Side-chain substitutions in a minibinder against Bacillus PqqD

Target, coenzyme PQQ synthesis protein D (PqqD): MDIQKDSRITFKKEIFTSKGENNFVILNYETGIYLGLDEMGAMFWELLKRFEELQVIVNHVINEYEVEEDQVWQDLYRFIEKLVHHQIVTVNEHVKG

Starting binder, 63 residues: PKKRYKGFVKILTETLDDDGKSTAKWEYDDGSSAYLVVEVNENGEVSHKLFDPDEEEEEEEEE

Backbone model:
């Protein structure tokens, strides 16, 4: 599955979350599988919940952290791919411009 | 000033047992580890904690 800069995601309804101070847990109750996320994963998750456009998410990260945009895109794509793999989200292509 | 960017996101993946609980090892980049305890209550709410067995400071409440 190829994620693109204009892709959108949809959260599965069977998802429950637990927020810790420096970590985060996401449970897919339908599969019984959970993901434990570190601080950076929790950040990406919260931004995905707040913003529909991936570019907006990337802009927030480069504004707050010392990092190049391309590196953030690479990490964000990798994070979303793991979410898709574990049935936490689905990716919808935004091809109509 | 901007914060330091850690780069790679770590993800631990595990399955809950029949009681809605799990304990799994969480490994950090520096080679240290902790245990992630995950539970689901009757309302479907998920909770978790990390405890480091080498620090073992969380047993005060049972005295």
């Amino acid at each position: 599955m190829d994620i693109q800069k204009d892709s959108r995601i949809t959260f599965k309804k069977e998802i429950f979350t637990s927020k810790g101070e420096n970590n985060f847990v996401i449970l897919n109750y339908e599969t019984g599988i959970y993901l434990g996320l570190d601080e950076m994963g929790a950040m990406f998750w919260e931004l995905l919940k707040r913003f529909e456009e991936l570019q907006v998410i990337v802009n927030h990260v480069i504004n707050e952290y010392e990092v190049e945009e391309d590196q953030v895109w690479q990490d964000l794509y990798r994070f979303i791919e793991k979410l898709v793999h574990h049935q936490i989200v689905t990716v919808n292509e935004h091809v109509k411009g | 000033p901007k914060k330091r960017y850690k780069g790679f996101v770590k993800i631990l993946t595990e399955t809950l047992d029949d009681d809605g609980k799990s304990t799994a090892k969480w490994e950090y980049d520096d080679g240290s580890s902790a245990y992630l305890v995950v539970e689901v209550n009757e309302n479907g709410e998920v909770s978790h904690k990390l405890f480091d067995p080498d620090e073992e400071e969380e047993e005060e409440e049972e005295e």

The site spanned the target's strands and neighbouring helices. Binder residues 10 to 16, which include its first strand, formed backbone hydrogen bonds with target Asp38, Gly36, Tyr34 and Gly32. On one side, the binder's N-terminal loop lay across target Met40, Phe44, Tyr65 and Phe79, near several acidic residues. On the other, its remaining strands covered target Ser18, Asn23, Val25, Leu27 and Tyr34.

All structures and binding changes described here were computational predictions, not observations. Each round altered the running best, initially the starting binder, and substitutions were carried forward only where stated.

Round 1. Lys3Arg scored level with the running best. In the binder's N-terminal loop, arginine kept the backbone hydrogen bonds to target Glu64 and Glu66 and the salt bridge to Glu64. It added a salt bridge to target Glu39 and a hydrogen bond to Tyr65, but such polar contacts may gain little where water competes for them.

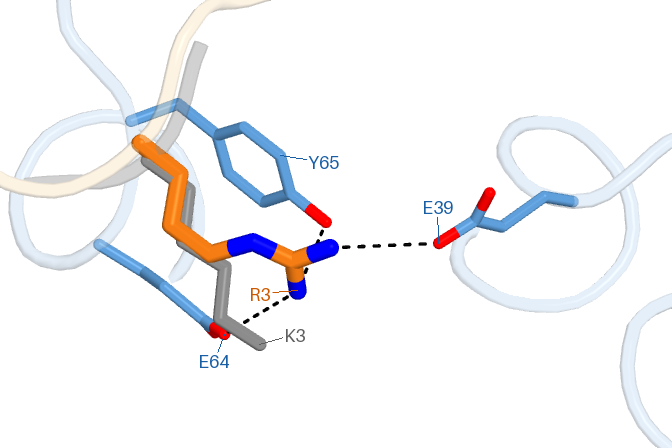
Lys3Arg with target Glu39, Glu64 and Tyr65; close-ups show the old side chain in gray, the new in orange and target residues in blue. Throughout, dashed lines are the polar contacts of just the one model drawn; the text counts only contacts that most of the models share.

Round 2. Lys6Pro made no appreciable difference. Proline rested against target Met40 as lysine had, suggesting that this loop position needed neither a positive charge nor a long side chain.

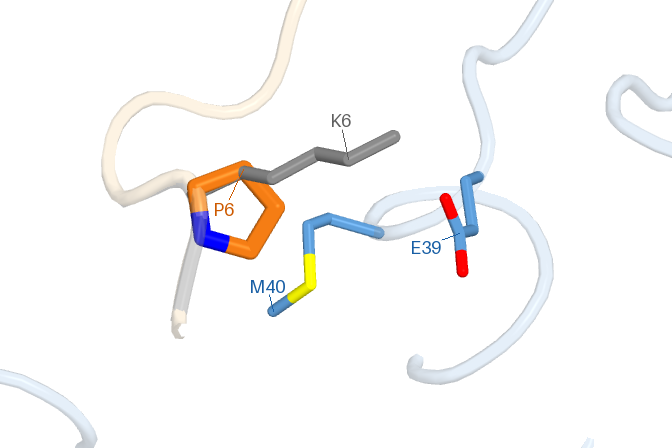
Lys6Pro with target Glu39 and Met40.

Round 3. Ala24Phe scored far below the running best. The alanine, in the binder's second strand, had only grazed target Tyr34, and with phenylalanine the binder could not be placed reliably. The ring may have been too bulky for the space beside that tyrosine.

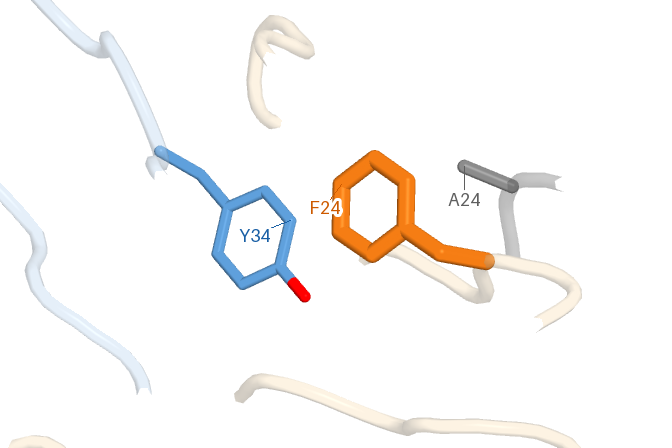
Ala24Phe beside target Tyr34.

Round 4. Lys2Gln and Ile11Val together scored on a par with the running best. In the loop, glutamine kept the hydrogen bond to the backbone of target Ile62, added one to that of Tyr65 and lost contact with Asn63. In the first strand, the shorter valine still met target Leu35, Leu37 and Lys82 but no longer reached Phe79.

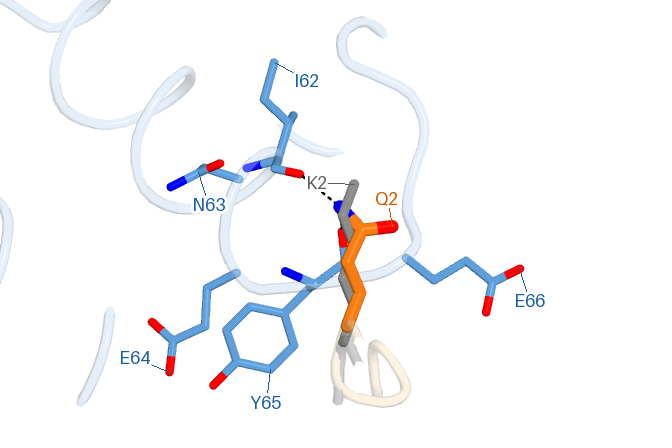
Lys2Gln with target residues Ile62 to Glu66.

Round 5. Val9Lys left the score essentially unchanged. This loop valine had occupied a nonpolar patch formed by target Met40, Gly41, Phe44 and Phe79. The charged lysine left the patch and merely brushed target Asp38, while binder Lys10 lost its hydrogen bonds to that aspartate. Binder Phe8 picked up contacts with target Met40, Phe44 and Asp75, which may have compensated.

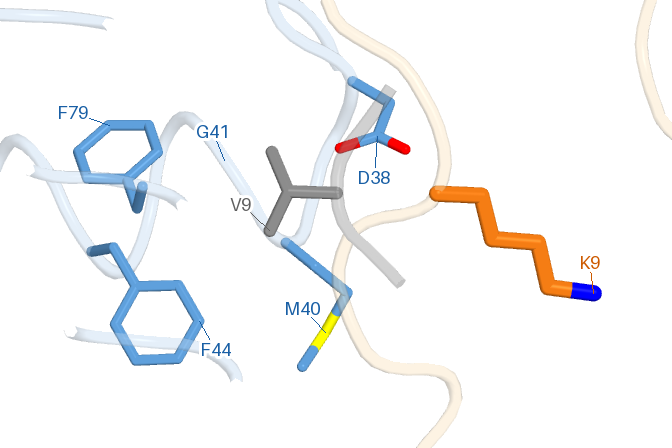
Val9Lys with target Asp38, Met40, Gly41, Phe44 and Phe79.

Round 6. With Tyr5Met and Ser47His, the design scored about even with the running best. Methionine gave up the loop tyrosine's hydrogen bond to target Asp75 and its contact with Val61, but stayed against Met40, Tyr65 and Val67 and reached Phe44. Nonpolar packing thus appeared adequate here. Binder position 47, in the fourth strand, remained at the margin of target Ser18.

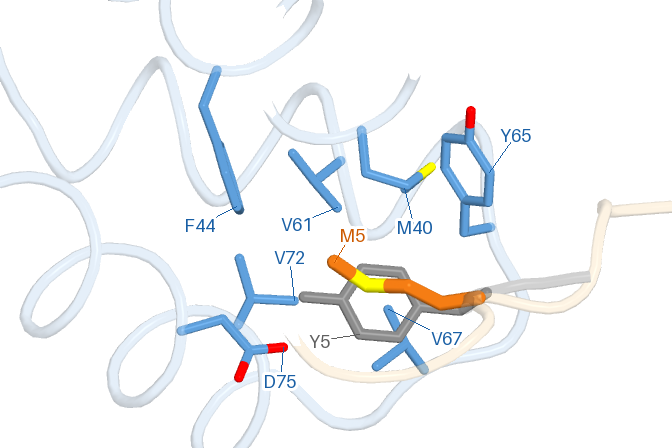
Tyr5Met with target Met40, Phe44, Val61, Tyr65, Val67 and Asp75.

Round 7. Ser22Val fell far below the running best. The second-strand serine had lain against target Tyr34 and hydrogen-bonded to it, whereas the variant gave no dependable model of the complex. Valine removes the hydroxyl and adds a branch, so a lost bond, crowding or both could have been responsible.

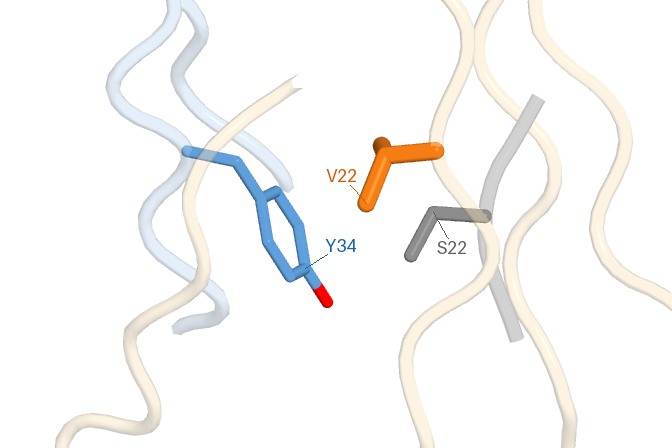
Ser22Val beside target Tyr34.

Round 8. The pair Lys3Leu and Val38Ile scored below the running best. Leucine preserved the loop's backbone bonds but lost the salt bridge and packing with target Glu64. In the third strand, isoleucine touched target Val25 and Tyr34 as valine had, while binder Val46 lost contact with target Thr17. Removing a charge beside acidic residues was a plausible cost, but it could not be separated from the added bulk at position 38.

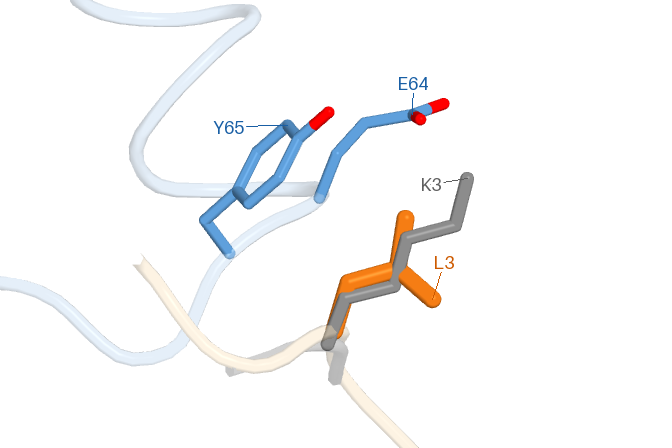
Lys3Leu with target Glu64 and Tyr65.

Round 9. Val9Pro scored above the running best and was carried forward. Proline covered the same patch of target Met40, Gly41, Phe44 and Phe79, and neighbouring binder Phe8 gained contacts with target Asp75, Phe79 and Lys82. Because its nonpolar ring restricts the backbone, proline may have held the loop in a shape that seated both residues against the helices.

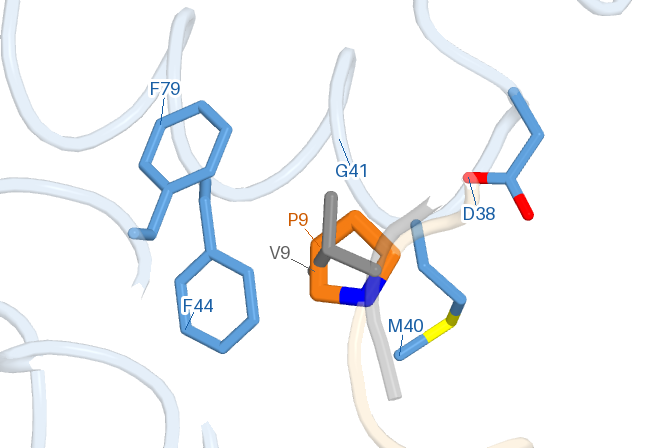
Val9Pro with target Asp38, Met40, Gly41, Phe44 and Phe79.

Round 10. Leu16His with Ala24Trp scored below the new running best. Leucine, in the loop after the first strand, had contacted target Leu27 and Tyr34 and made a backbone bond to Gly32; histidine retained only a glancing contact with Tyr34. Tryptophan lay over target Tyr34, Leu35 and Gly36. Binder Tyr28 gained a hydrogen bond to target Asp38, but binder Pro9 came away from target Met40, Gly41 and Phe44. The binder seemed to have shifted, and either substitution could have contributed.

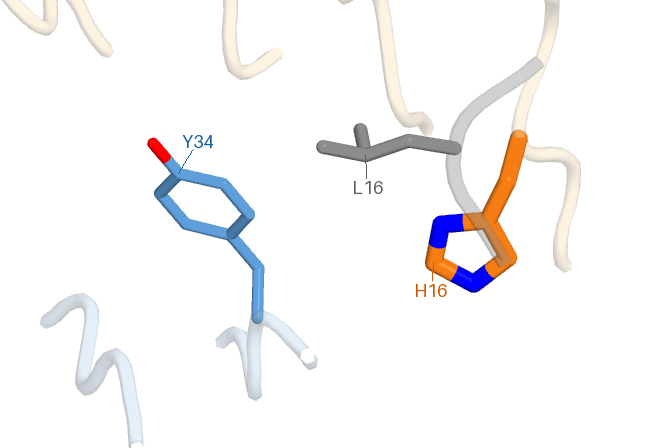
Leu16His beside target Tyr34, with the old binder overlaid on the new pose.

Round 11. Glu14Gly roughly matched the running best. Glycine kept the first strand's backbone bond to target Tyr34 but lost the packing against it, and binder Phe8 lost contact with target Lys82. The glutamate side chain therefore appeared dispensable.

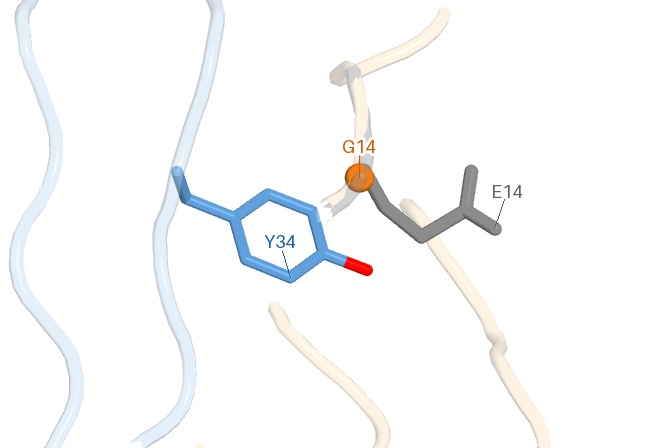
Glu14Gly beside target Tyr34.

Round 12. Glu14Met scored far below the running best. No credible bound arrangement emerged to compare with glutamate's contacts at target Tyr34. Since glycine had been tolerated, loss of the charge alone was an unlikely cause, and the contacts left the penalty unexplained.

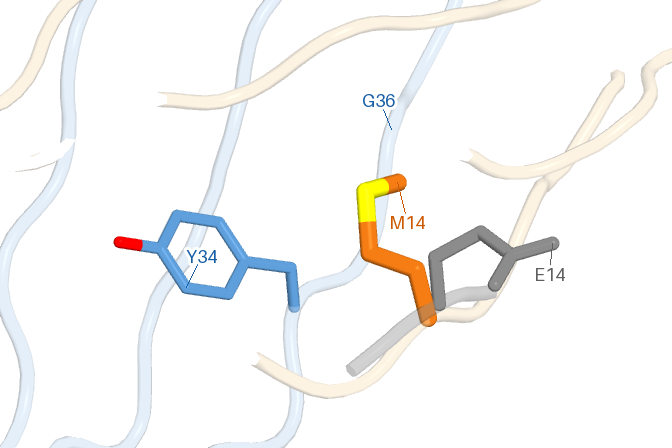
Glu14Met with target Tyr34 and Gly36.

Round 13. Combining Lys3Arg with Phe8Pro gave a score level with the running best. Arginine kept the backbone bonds and formed a salt bridge to target Glu64. Proline at loop position 8 retained target Asp75 but surrendered the aromatic ring's contacts with Arg78, Phe79 and Lys82. Gains elsewhere may have offset this, as binder Tyr5 and Pro9 met target Asp75 and binder Thr13 hydrogen-bonded to target His86.

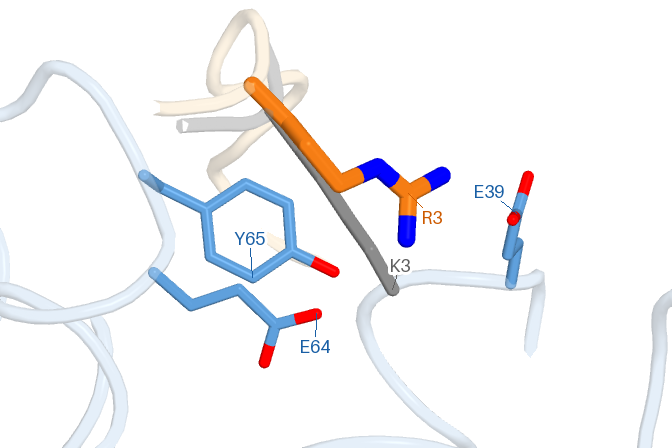
Lys3Arg with target Glu39, Glu64 and Tyr65.

Round 14. His48Tyr put the design below the running best. In the fourth strand, histidine had hydrogen-bonded to target Ser18 and Asn23 while fitting against Ser18, Lys19 and Val25. Tyrosine kept only the packing with Ser18, and binder Val38 also parted from target Val25. The larger ring probably could not reproduce the imidazole's bonding geometry in this polar corner.

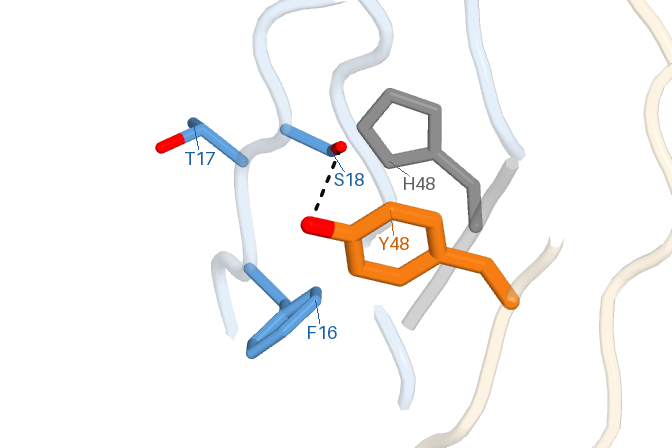
His48Tyr with target Phe16, Thr17 and Ser18, the old binder overlaid on the new pose.

Round 15. Lys10Asn and Thr13Ile together scored above the running best, and both were carried forward. Just before the first strand, asparagine kept the backbone bonds to target Asp38 and added a hydrogen bond from its short amide side chain. Within the strand, isoleucine contacted target Leu35 and His86 as threonine had, but offered a more nonpolar surface. Either change could have helped, and neither was tried alone.

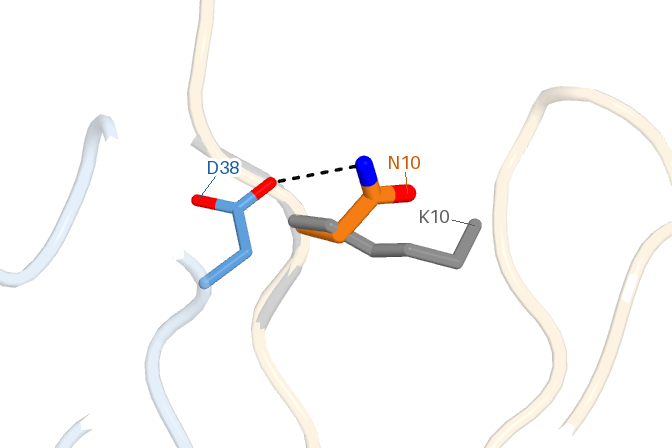
Lys10Asn beside target Asp38.

Round 16. Lys3Arg, made on the updated running best, scored about the same. The backbone bonds to target Glu64 and Glu66 persisted, while the salt bridge to Glu64 gave way to a hydrogen bond with Tyr65. The two basic residues again seemed interchangeable.

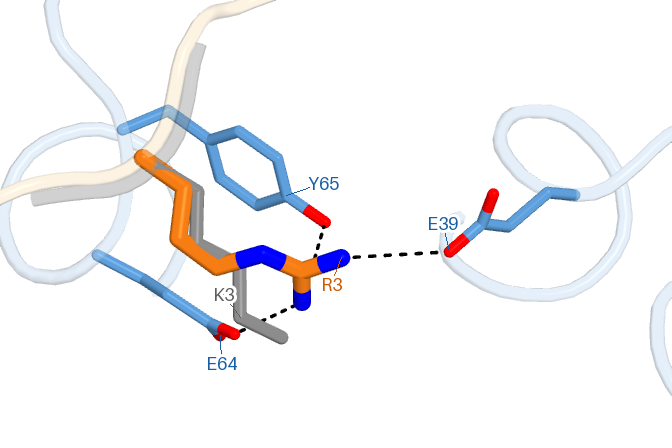
Lys3Arg with target Glu39, Glu64 and Tyr65.

Round 17. Ala24Val with Leu50Phe scored far below the running best. Valine still only skimmed target Tyr34, and phenylalanine, in the fourth strand, met target Asn23 as leucine had, so the contacts did not explain the drop. Crowding at binder position 24 would fit rounds 3 and 10, but a cost from Phe50 could not be excluded.

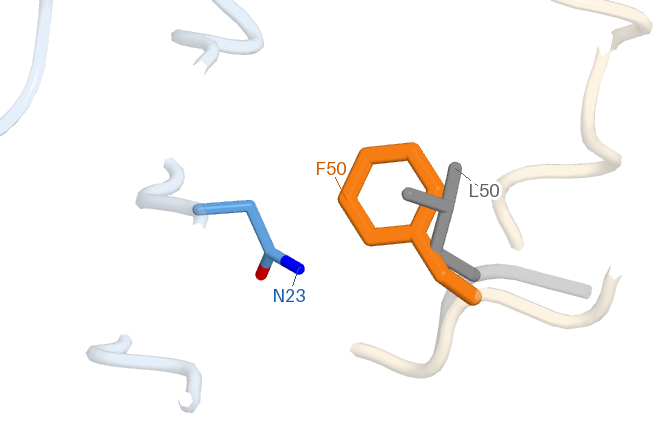
Leu50Phe beside target Asn23.

The best design overall came from round 15 and carried Val9Pro, Lys10Asn and Thr13Ile. It scored far above the starting binder, and its interface was predicted with confidence.

Final binder: PKKRYKGFPNILIETLDDDGKSTAKWEYDDGSSAYLVVEVNENGEVSHKLFDPDEEEEEEEEE

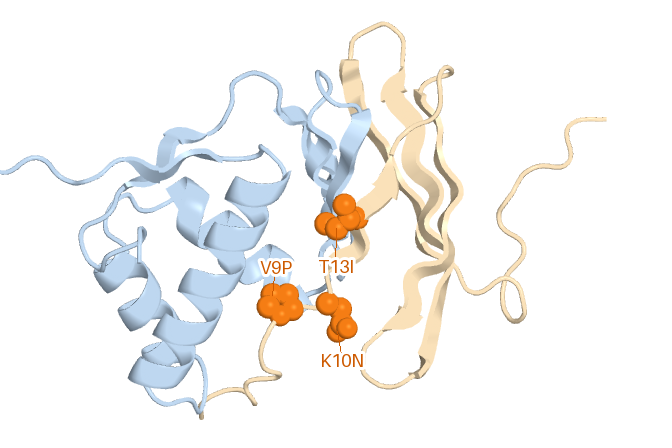
The final complex, with the target in pale blue, the binder in pale orange and side chains that differ from the start as orange spheres.

The predictions favored a binder that paired its backbone with target Gly32 to Asp38 and packed on both sides of that strand. Toward the helices, they favored proline at binder position 9 on the target's Met40, Phe44 and Phe79 patch. They also favored, as a pair, a short hydrogen-bonding side chain at position 10 for target Asp38 and a nonpolar one at 13 for target Leu35 and His86. Lysine or arginine served at binder position 3, while 5 and 11 tolerated the hydrophobic alternatives tried.

Over the target's strands, the predictions favored keeping binder Ser22 and Ala24 small beside target Tyr34, with binder Leu16 supplying nonpolar cover and His48 bonding to target Ser18 and Asn23. The substitutions to avoid were phenylalanine, and probably other larger residues, at binder position 24, valine at 22, methionine at 14 and tyrosine at 48. Leucine at 3, histidine at 16, isoleucine at 38 and phenylalanine at 50 were disfavored only within pairs, so their individual costs remained uncertain.